The surface that this 64-residue minibinder covered, on a SnoaL-like domain-containing protein from Haladaptatus, was a patch of β-strands bordered by loops rich in acidic residues. All structures and outcomes were computed, not measured, with each effect inferred by comparing predicted interfaces.

Target sequence: MDSEAVVRAYYDSIDAHDYETFAGLFTPDVVHERPDRTIEGRDTLVSFMRDDRPNKETSHELSRVEENEESTVAEGHLLDADGEEMFAFEDDFTVVDGRIARIRTRTR

Starting binder: MLSRKKLREIAREFGFELTNEDARLVYKLMFENGLKYEEIEKPGRDKKDEDKLREILEEAKRRR

The binder's second helix lay over the strands, setting Phe31 among target Arg34, Pro35, Phe87, Thr105 and Thr107. From the first helix, Arg4 formed a salt bridge with target Glu84, while Lys36 and Tyr37 rested against target Pro54. Residues belong to the binder unless marked as the target's, and each variant was compared with the best design so far, called the reference.

## Variant 1

The variant with histidine in place of Lys36 and valine in place of Tyr37 was predicted to bind worse. His36 kept its contact with target Pro54 but lost target Asp52, and the short valine lost target Met86 and only grazed the proline. Either loss of packing could have been responsible.

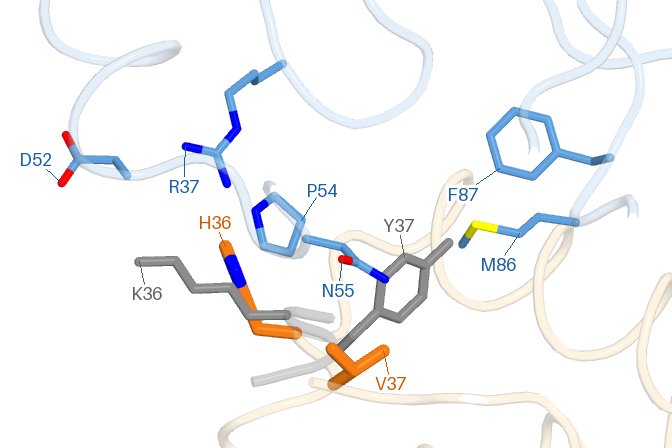
His36 and Val37 (orange) replace the old side chains (gray) near target Asp52, Pro54 and Met86 (blue). Each close-up shows one of several predicted models, with close polar atoms joined by dashes; a bond that most other predictions lack is treated as absent in the text.

## Variant 2

For serine in place of Met1 and arginine in place of Asn33, predicted binding was higher, and this became the reference. Position 1 still lay against target Glu57, and position 33 still only brushed target Asp36, so these contacts did not explain the gain.

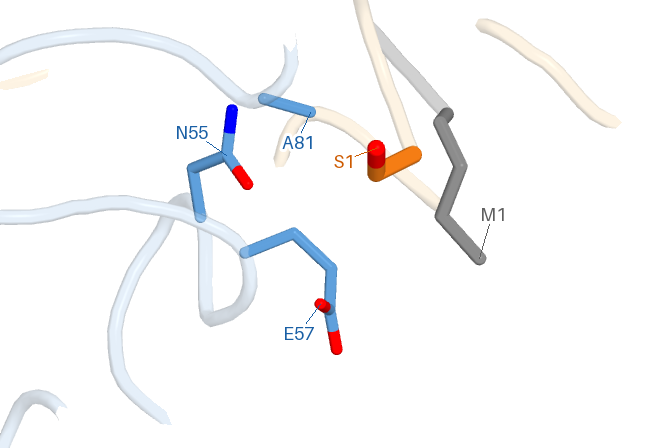
Serine replaces Met1 near target Asn55, Glu57 and Ala81.

## Variant 3

With serine in place of Tyr37, affinity was expected to stay about level, so the reference stood. This third-helix position gave up packing against target Pro54, Asn55 and Met86, but added hydrogen bonds to that asparagine and the proline's backbone. Elsewhere, Ser1 gained a hydrogen bond and Arg4 lost one. The exchanges apparently balanced.

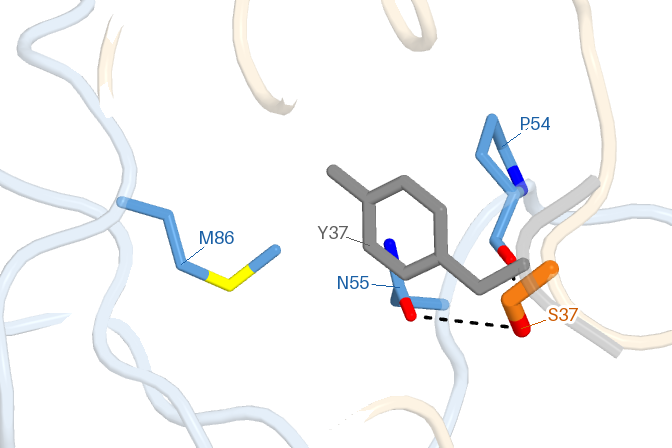
Serine replaces Tyr37 near target Pro54, Asn55 and Met86.

## Variant 4

The variant with asparagine in place of Phe31 and histidine in place of Tyr37 was dropped, as predicted binding was far worse. The binder could no longer be placed reliably. A small polar amide was probably a poor substitute for the ring on the target's strands, although His37 may have contributed.

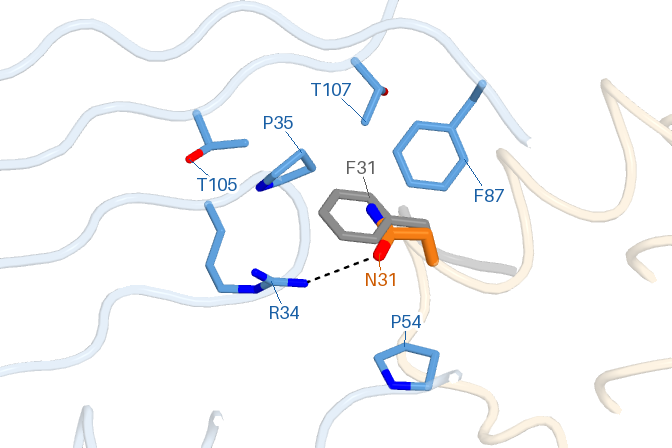
Asparagine replaces Phe31 near target Pro35, Phe87 and Thr107.

## Variant 5

Modelled with the target, the variant with serine in place of Glu38 seemed to bind much as before and was not kept. The third helix lost its salt bridge to target Lys56, while the Leu2 backbone gained a hydrogen bond to target Asn55. That charge pair thus appeared dispensable.

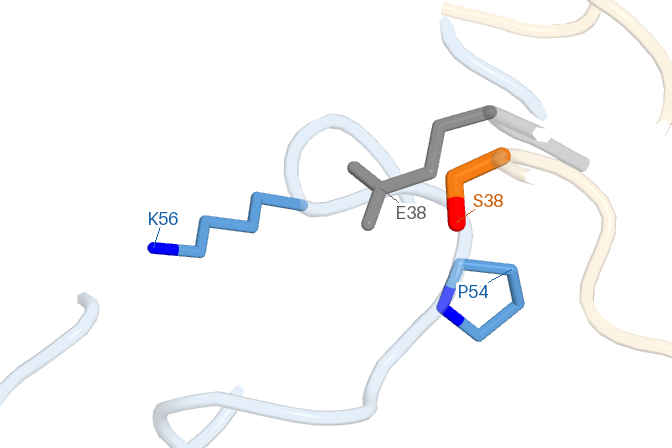
Serine replaces Glu38 near target Pro54 and Lys56.

## Variant 6

Asparagine in place of Arg24, with glutamine in place of Lys28, was a large loss for predicted binding, leaving no dependable model of the complex. Arg24 had lain against target Glu85, and Lys28 had reached across target Phe87 and Thr107 to the backbone of target Arg108. Shorter, neutral side chains may have lacked the reach or charge this acidic surface favored.

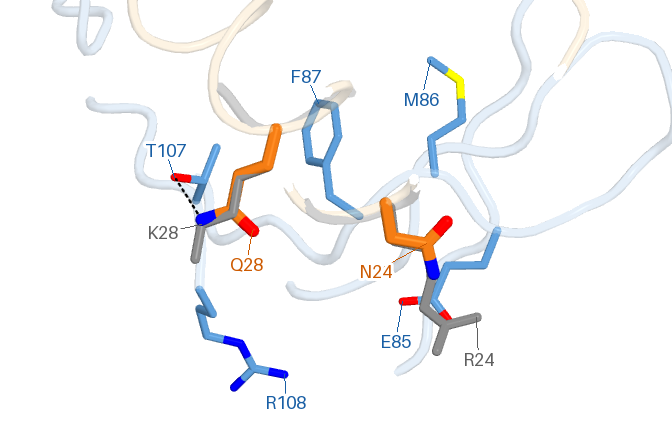
Asn24 and Gln28 replace arginine and lysine near target Glu85, Phe87 and Arg108.

## Variant 7

The variant with glutamine in place of Lys28 and tyrosine in place of Phe31 was predicted to bind far worse, and its position on the target was uncertain. Both original residues had touched target Phe87 and Thr107. Removing a charge while adding a hydroxyl may have disturbed that shared patch.

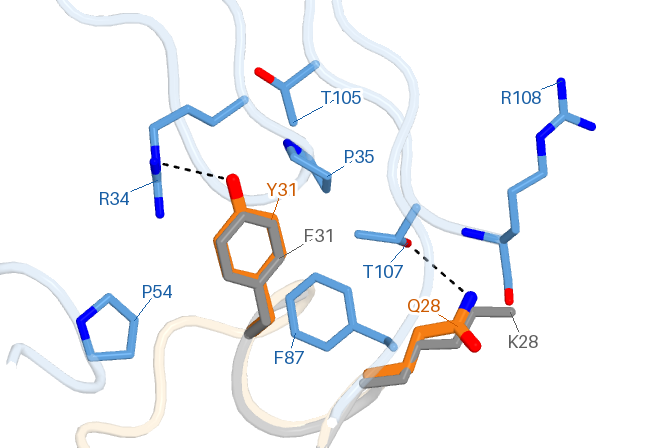
Gln28 and Tyr31 replace lysine and phenylalanine near target Phe87 and Thr107.

## Variant 8

For glutamate in place of Lys6, predicted binding was steady, and the reference stayed. Neither side chain made lasting contact with the target, which probably explained why this first-helix position tolerated a charge reversal.

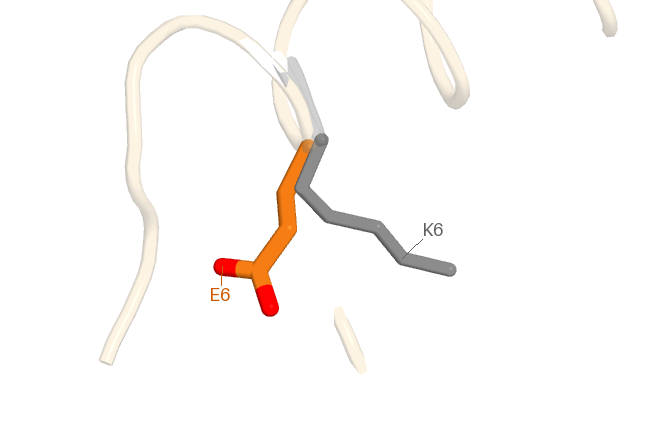
Glutamate replaces Lys6, with no target residue close enough to draw.

## Variant 9

With threonine in place of Phe31 and tyrosine in place of Lys36, affinity was expected to fall sharply, and no trustworthy binding arrangement emerged. Threonine offered much less packing surface than phenylalanine, and tyrosine could not reproduce the reference's salt bridge from Lys36 to target Asp52. Either change could have mattered.

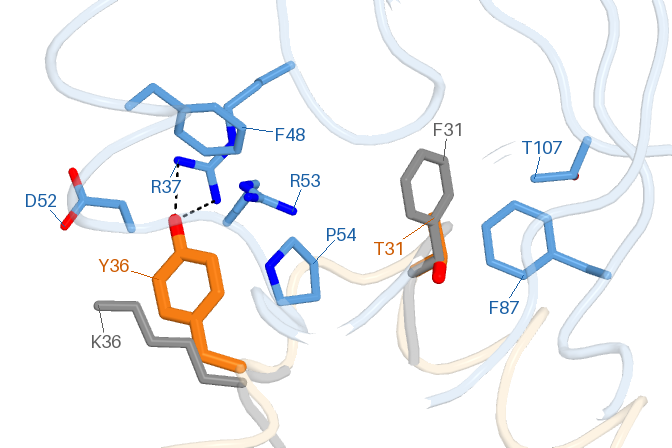
Thr31 and Tyr36 replace phenylalanine and lysine near target Asp52, Pro54 and Phe87.

## Variant 10

The variant with tyrosine in place of Leu2 and tryptophan in place of Arg24 was discarded for far weaker predicted binding. Leu2 had only skimmed target Asn55 and Asp80, while Arg24 had met target Glu85. Added bulk or lost charge was a plausible cause, but the complex was too uncertain to show new contacts.

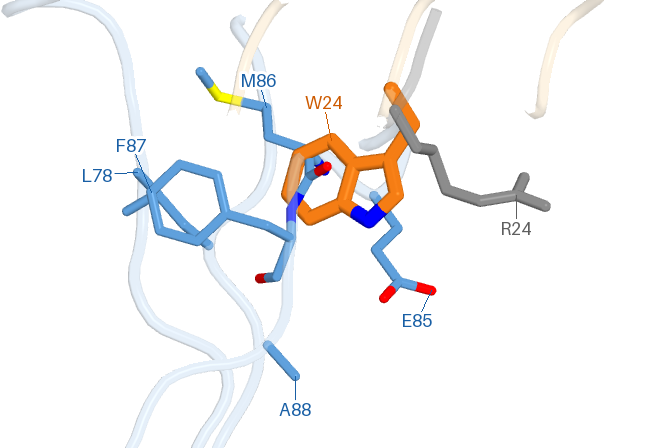
Tryptophan replaces Arg24 near target Glu85 and Met86, with the variant laid onto the reference's pose.

## Variant 11

In the modelled complex, the variant with threonine in place of Ser3 seemed a stronger binder and became the reference. Serine had scarcely reached target Asp80 and Asp82, whereas threonine packed against the latter. The Leu2 backbone also gained a hydrogen bond to target Asn55, though Lys28 left target Phe87. The extra methyl group probably helped seat the binder's N-terminal loop.

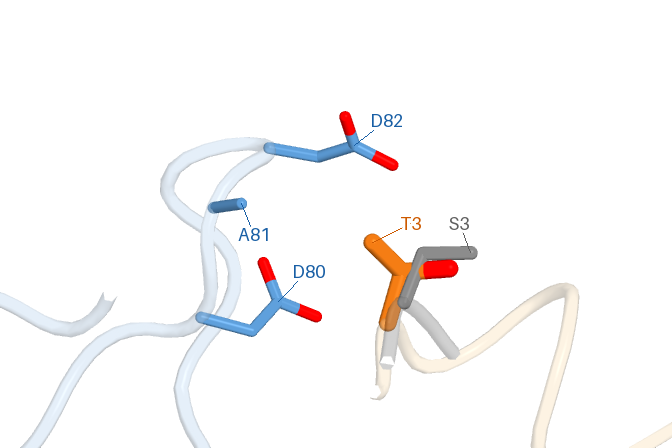
Threonine replaces Ser3 near target Asp80, Ala81 and Asp82.

## Variant 12

Serine in place of Tyr37, now alongside Thr3, was neutral for predicted binding and was not adopted. Aromatic packing again gave way to hydrogen bonds with target Pro54 and Asn55, apparently an even trade.

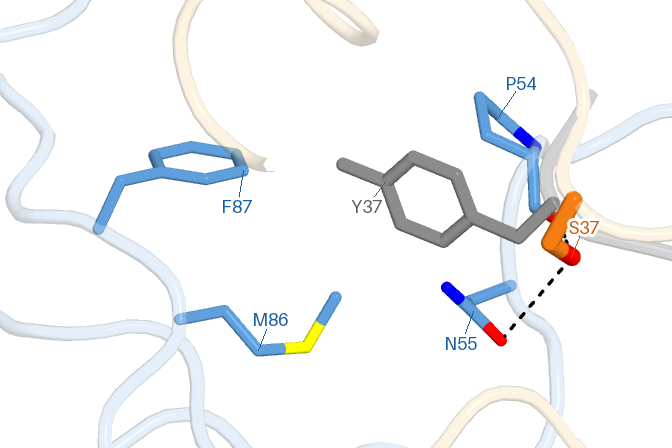
Serine replaces Tyr37 near target Pro54, Asn55, Met86 and Phe87.

## Variant 13

The variant with aspartate in place of Asn20 and serine in place of Tyr37 was predicted to bind better, and both mutations were carried forward. Ser37 made the same hydrogen bonds as before, Lys36 packed against target Pro54, and Lys28 regained target Phe87. Since serine alone had been neutral, Asp20 or the combination probably supplied the gain. Position 20 had no persistent target contact in either form, suggesting an indirect effect, perhaps on the second helix.

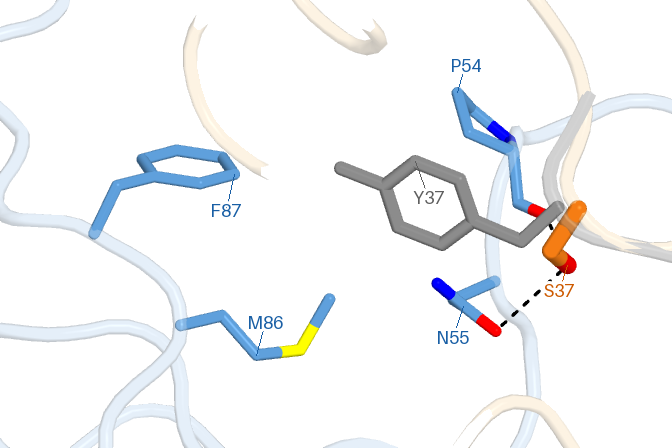
Serine replaces Tyr37 beside target Pro54, Asn55, Met86 and Phe87.

## Variant 14

For histidine in place of Lys28 and asparagine in place of Glu32, predicted binding was lower. Both new residues hydrogen-bonded to target Thr107, but His28 lost packing against target Phe87, and Asn32 against the threonine. Ser37 also lost its backbone hydrogen bond to target Pro54. Polar contacts apparently could not make up for the looser fit.

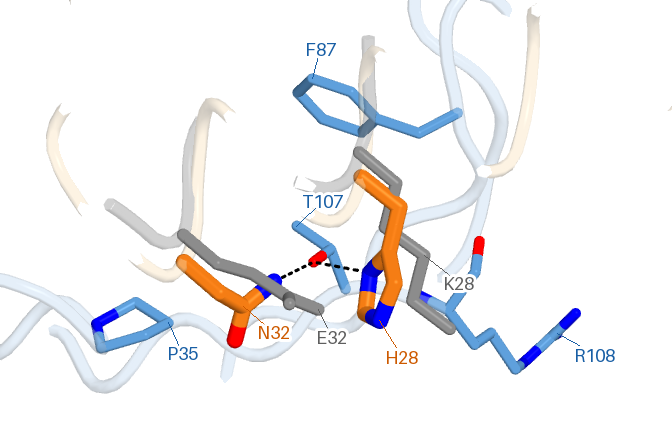
His28 and Asn32 replace lysine and glutamate near target Pro35, Phe87 and Thr107.

## Variant 15

With leucine in place of Arg4 and histidine in place of Arg24, affinity was expected to drop steeply. Leu4 kept the backbone hydrogen bond to target Asp80, but lost the salt bridge to target Glu84 and the bond to the backbone of target Glu85. His24 bonded to that backbone but gave up packing against target Glu85 and Met86. Removing both positive charges beside an acidic loop was probably costly.

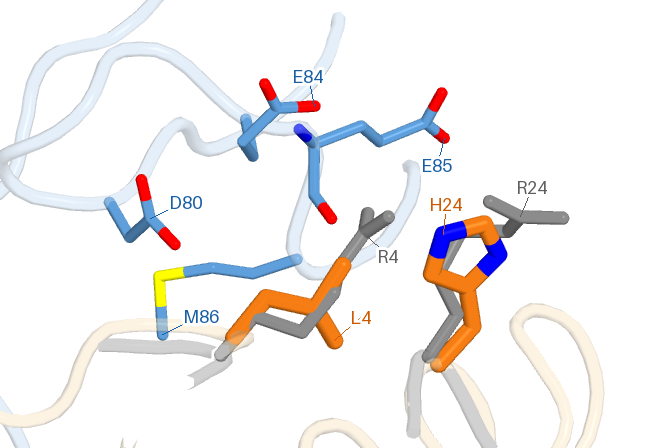
Leu4 and His24 replace arginines near target Asp80, Glu84, Glu85 and Met86.

## Variant 16

The variant with glutamine in place of Arg33 brought no clear gain or loss in predicted binding, and arginine stayed. Both only grazed target Asp36, suggesting that charge mattered little here.

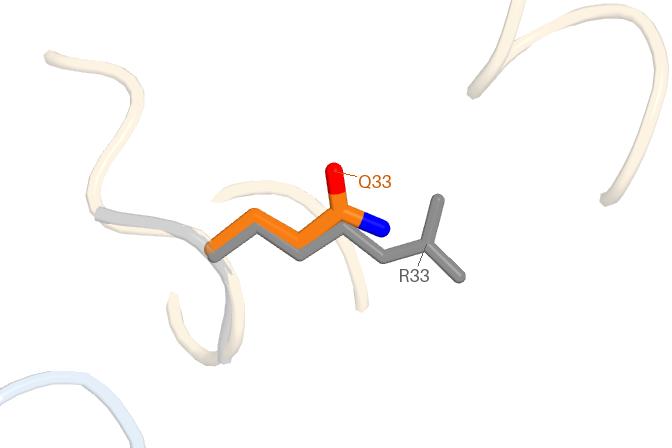
Glutamine replaces Arg33, with no target residue near enough to draw.

## Variant 17

Modelled on the target, the variant with isoleucine in place of Lys28 and histidine in place of Lys36 seemed a far weaker binder. Both positions kept their packing, but the hydrogen bond to the backbone of target Arg108 and the salt bridge to target Asp52 disappeared. Arg24 and Glu32 also lost some packing. The lysines' charged tips therefore seemed to supply something that packing alone could not.

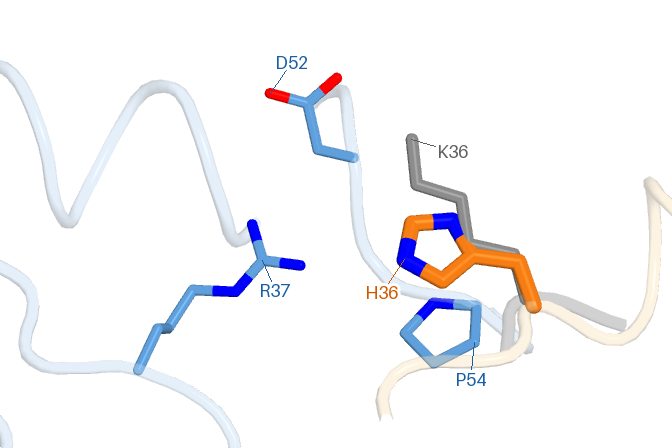
Histidine replaces Lys36 near target Arg37, Asp52 and Pro54.

## Variant 18

Tyrosine in place of Phe31, with serine in place of Gly34, was a loss for predicted binding. Tyr31 kept the ring's packing and added a hydrogen bond to target Arg34, while Ser34 added one to target Asp36, so the contacts did not explain the result. Burying a hydroxyl, or restricting a loop by replacing glycine, may have cost more than the bonds returned.

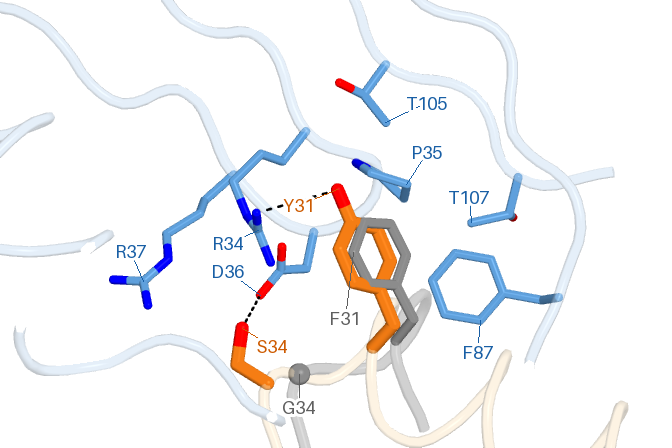
Tyr31 and Ser34 replace phenylalanine and glycine near target Arg34, Asp36 and Phe87.

## The resulting design

Variant 13 was the best overall, with a confidently modelled interface and far better predicted binding than the start. It carried the mutations to Ser1, Thr3, Asp20, Arg33 and Ser37.

Final binder: SLTRKKLREIAREFGFELTDEDARLVYKLMFERGLKSEEIEKPGRDKKDEDKLREILEEAKRRR

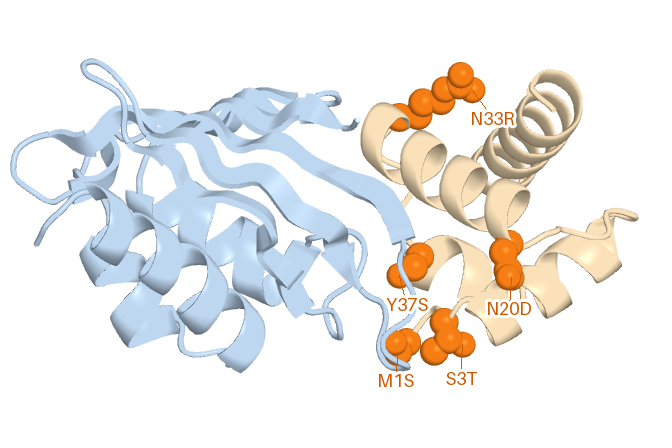
The final complex shows the target in pale blue and the binder in pale orange, with mutated side chains as orange spheres.

The predictions favored phenylalanine at binder position 31 on the target's strands, supported by long, positively charged side chains: Arg4 and Arg24 by target Glu84 and Glu85, Lys28 reaching the backbone of target Arg108, and Lys36 paired with target Asp52. These positions were only mutated alongside others, so their individual importance remained an inference. At the edge, threonine was favored at position 3, position 37 accepted either a packing tyrosine or a hydrogen-bonding serine, and positions 6, 33 and 38 tolerated the single changes tried. The predictions argued against making the central ring smaller or more polar, neutralizing the basic residues that supported it, or counting on extra hydrogen bonds alone to improve a design.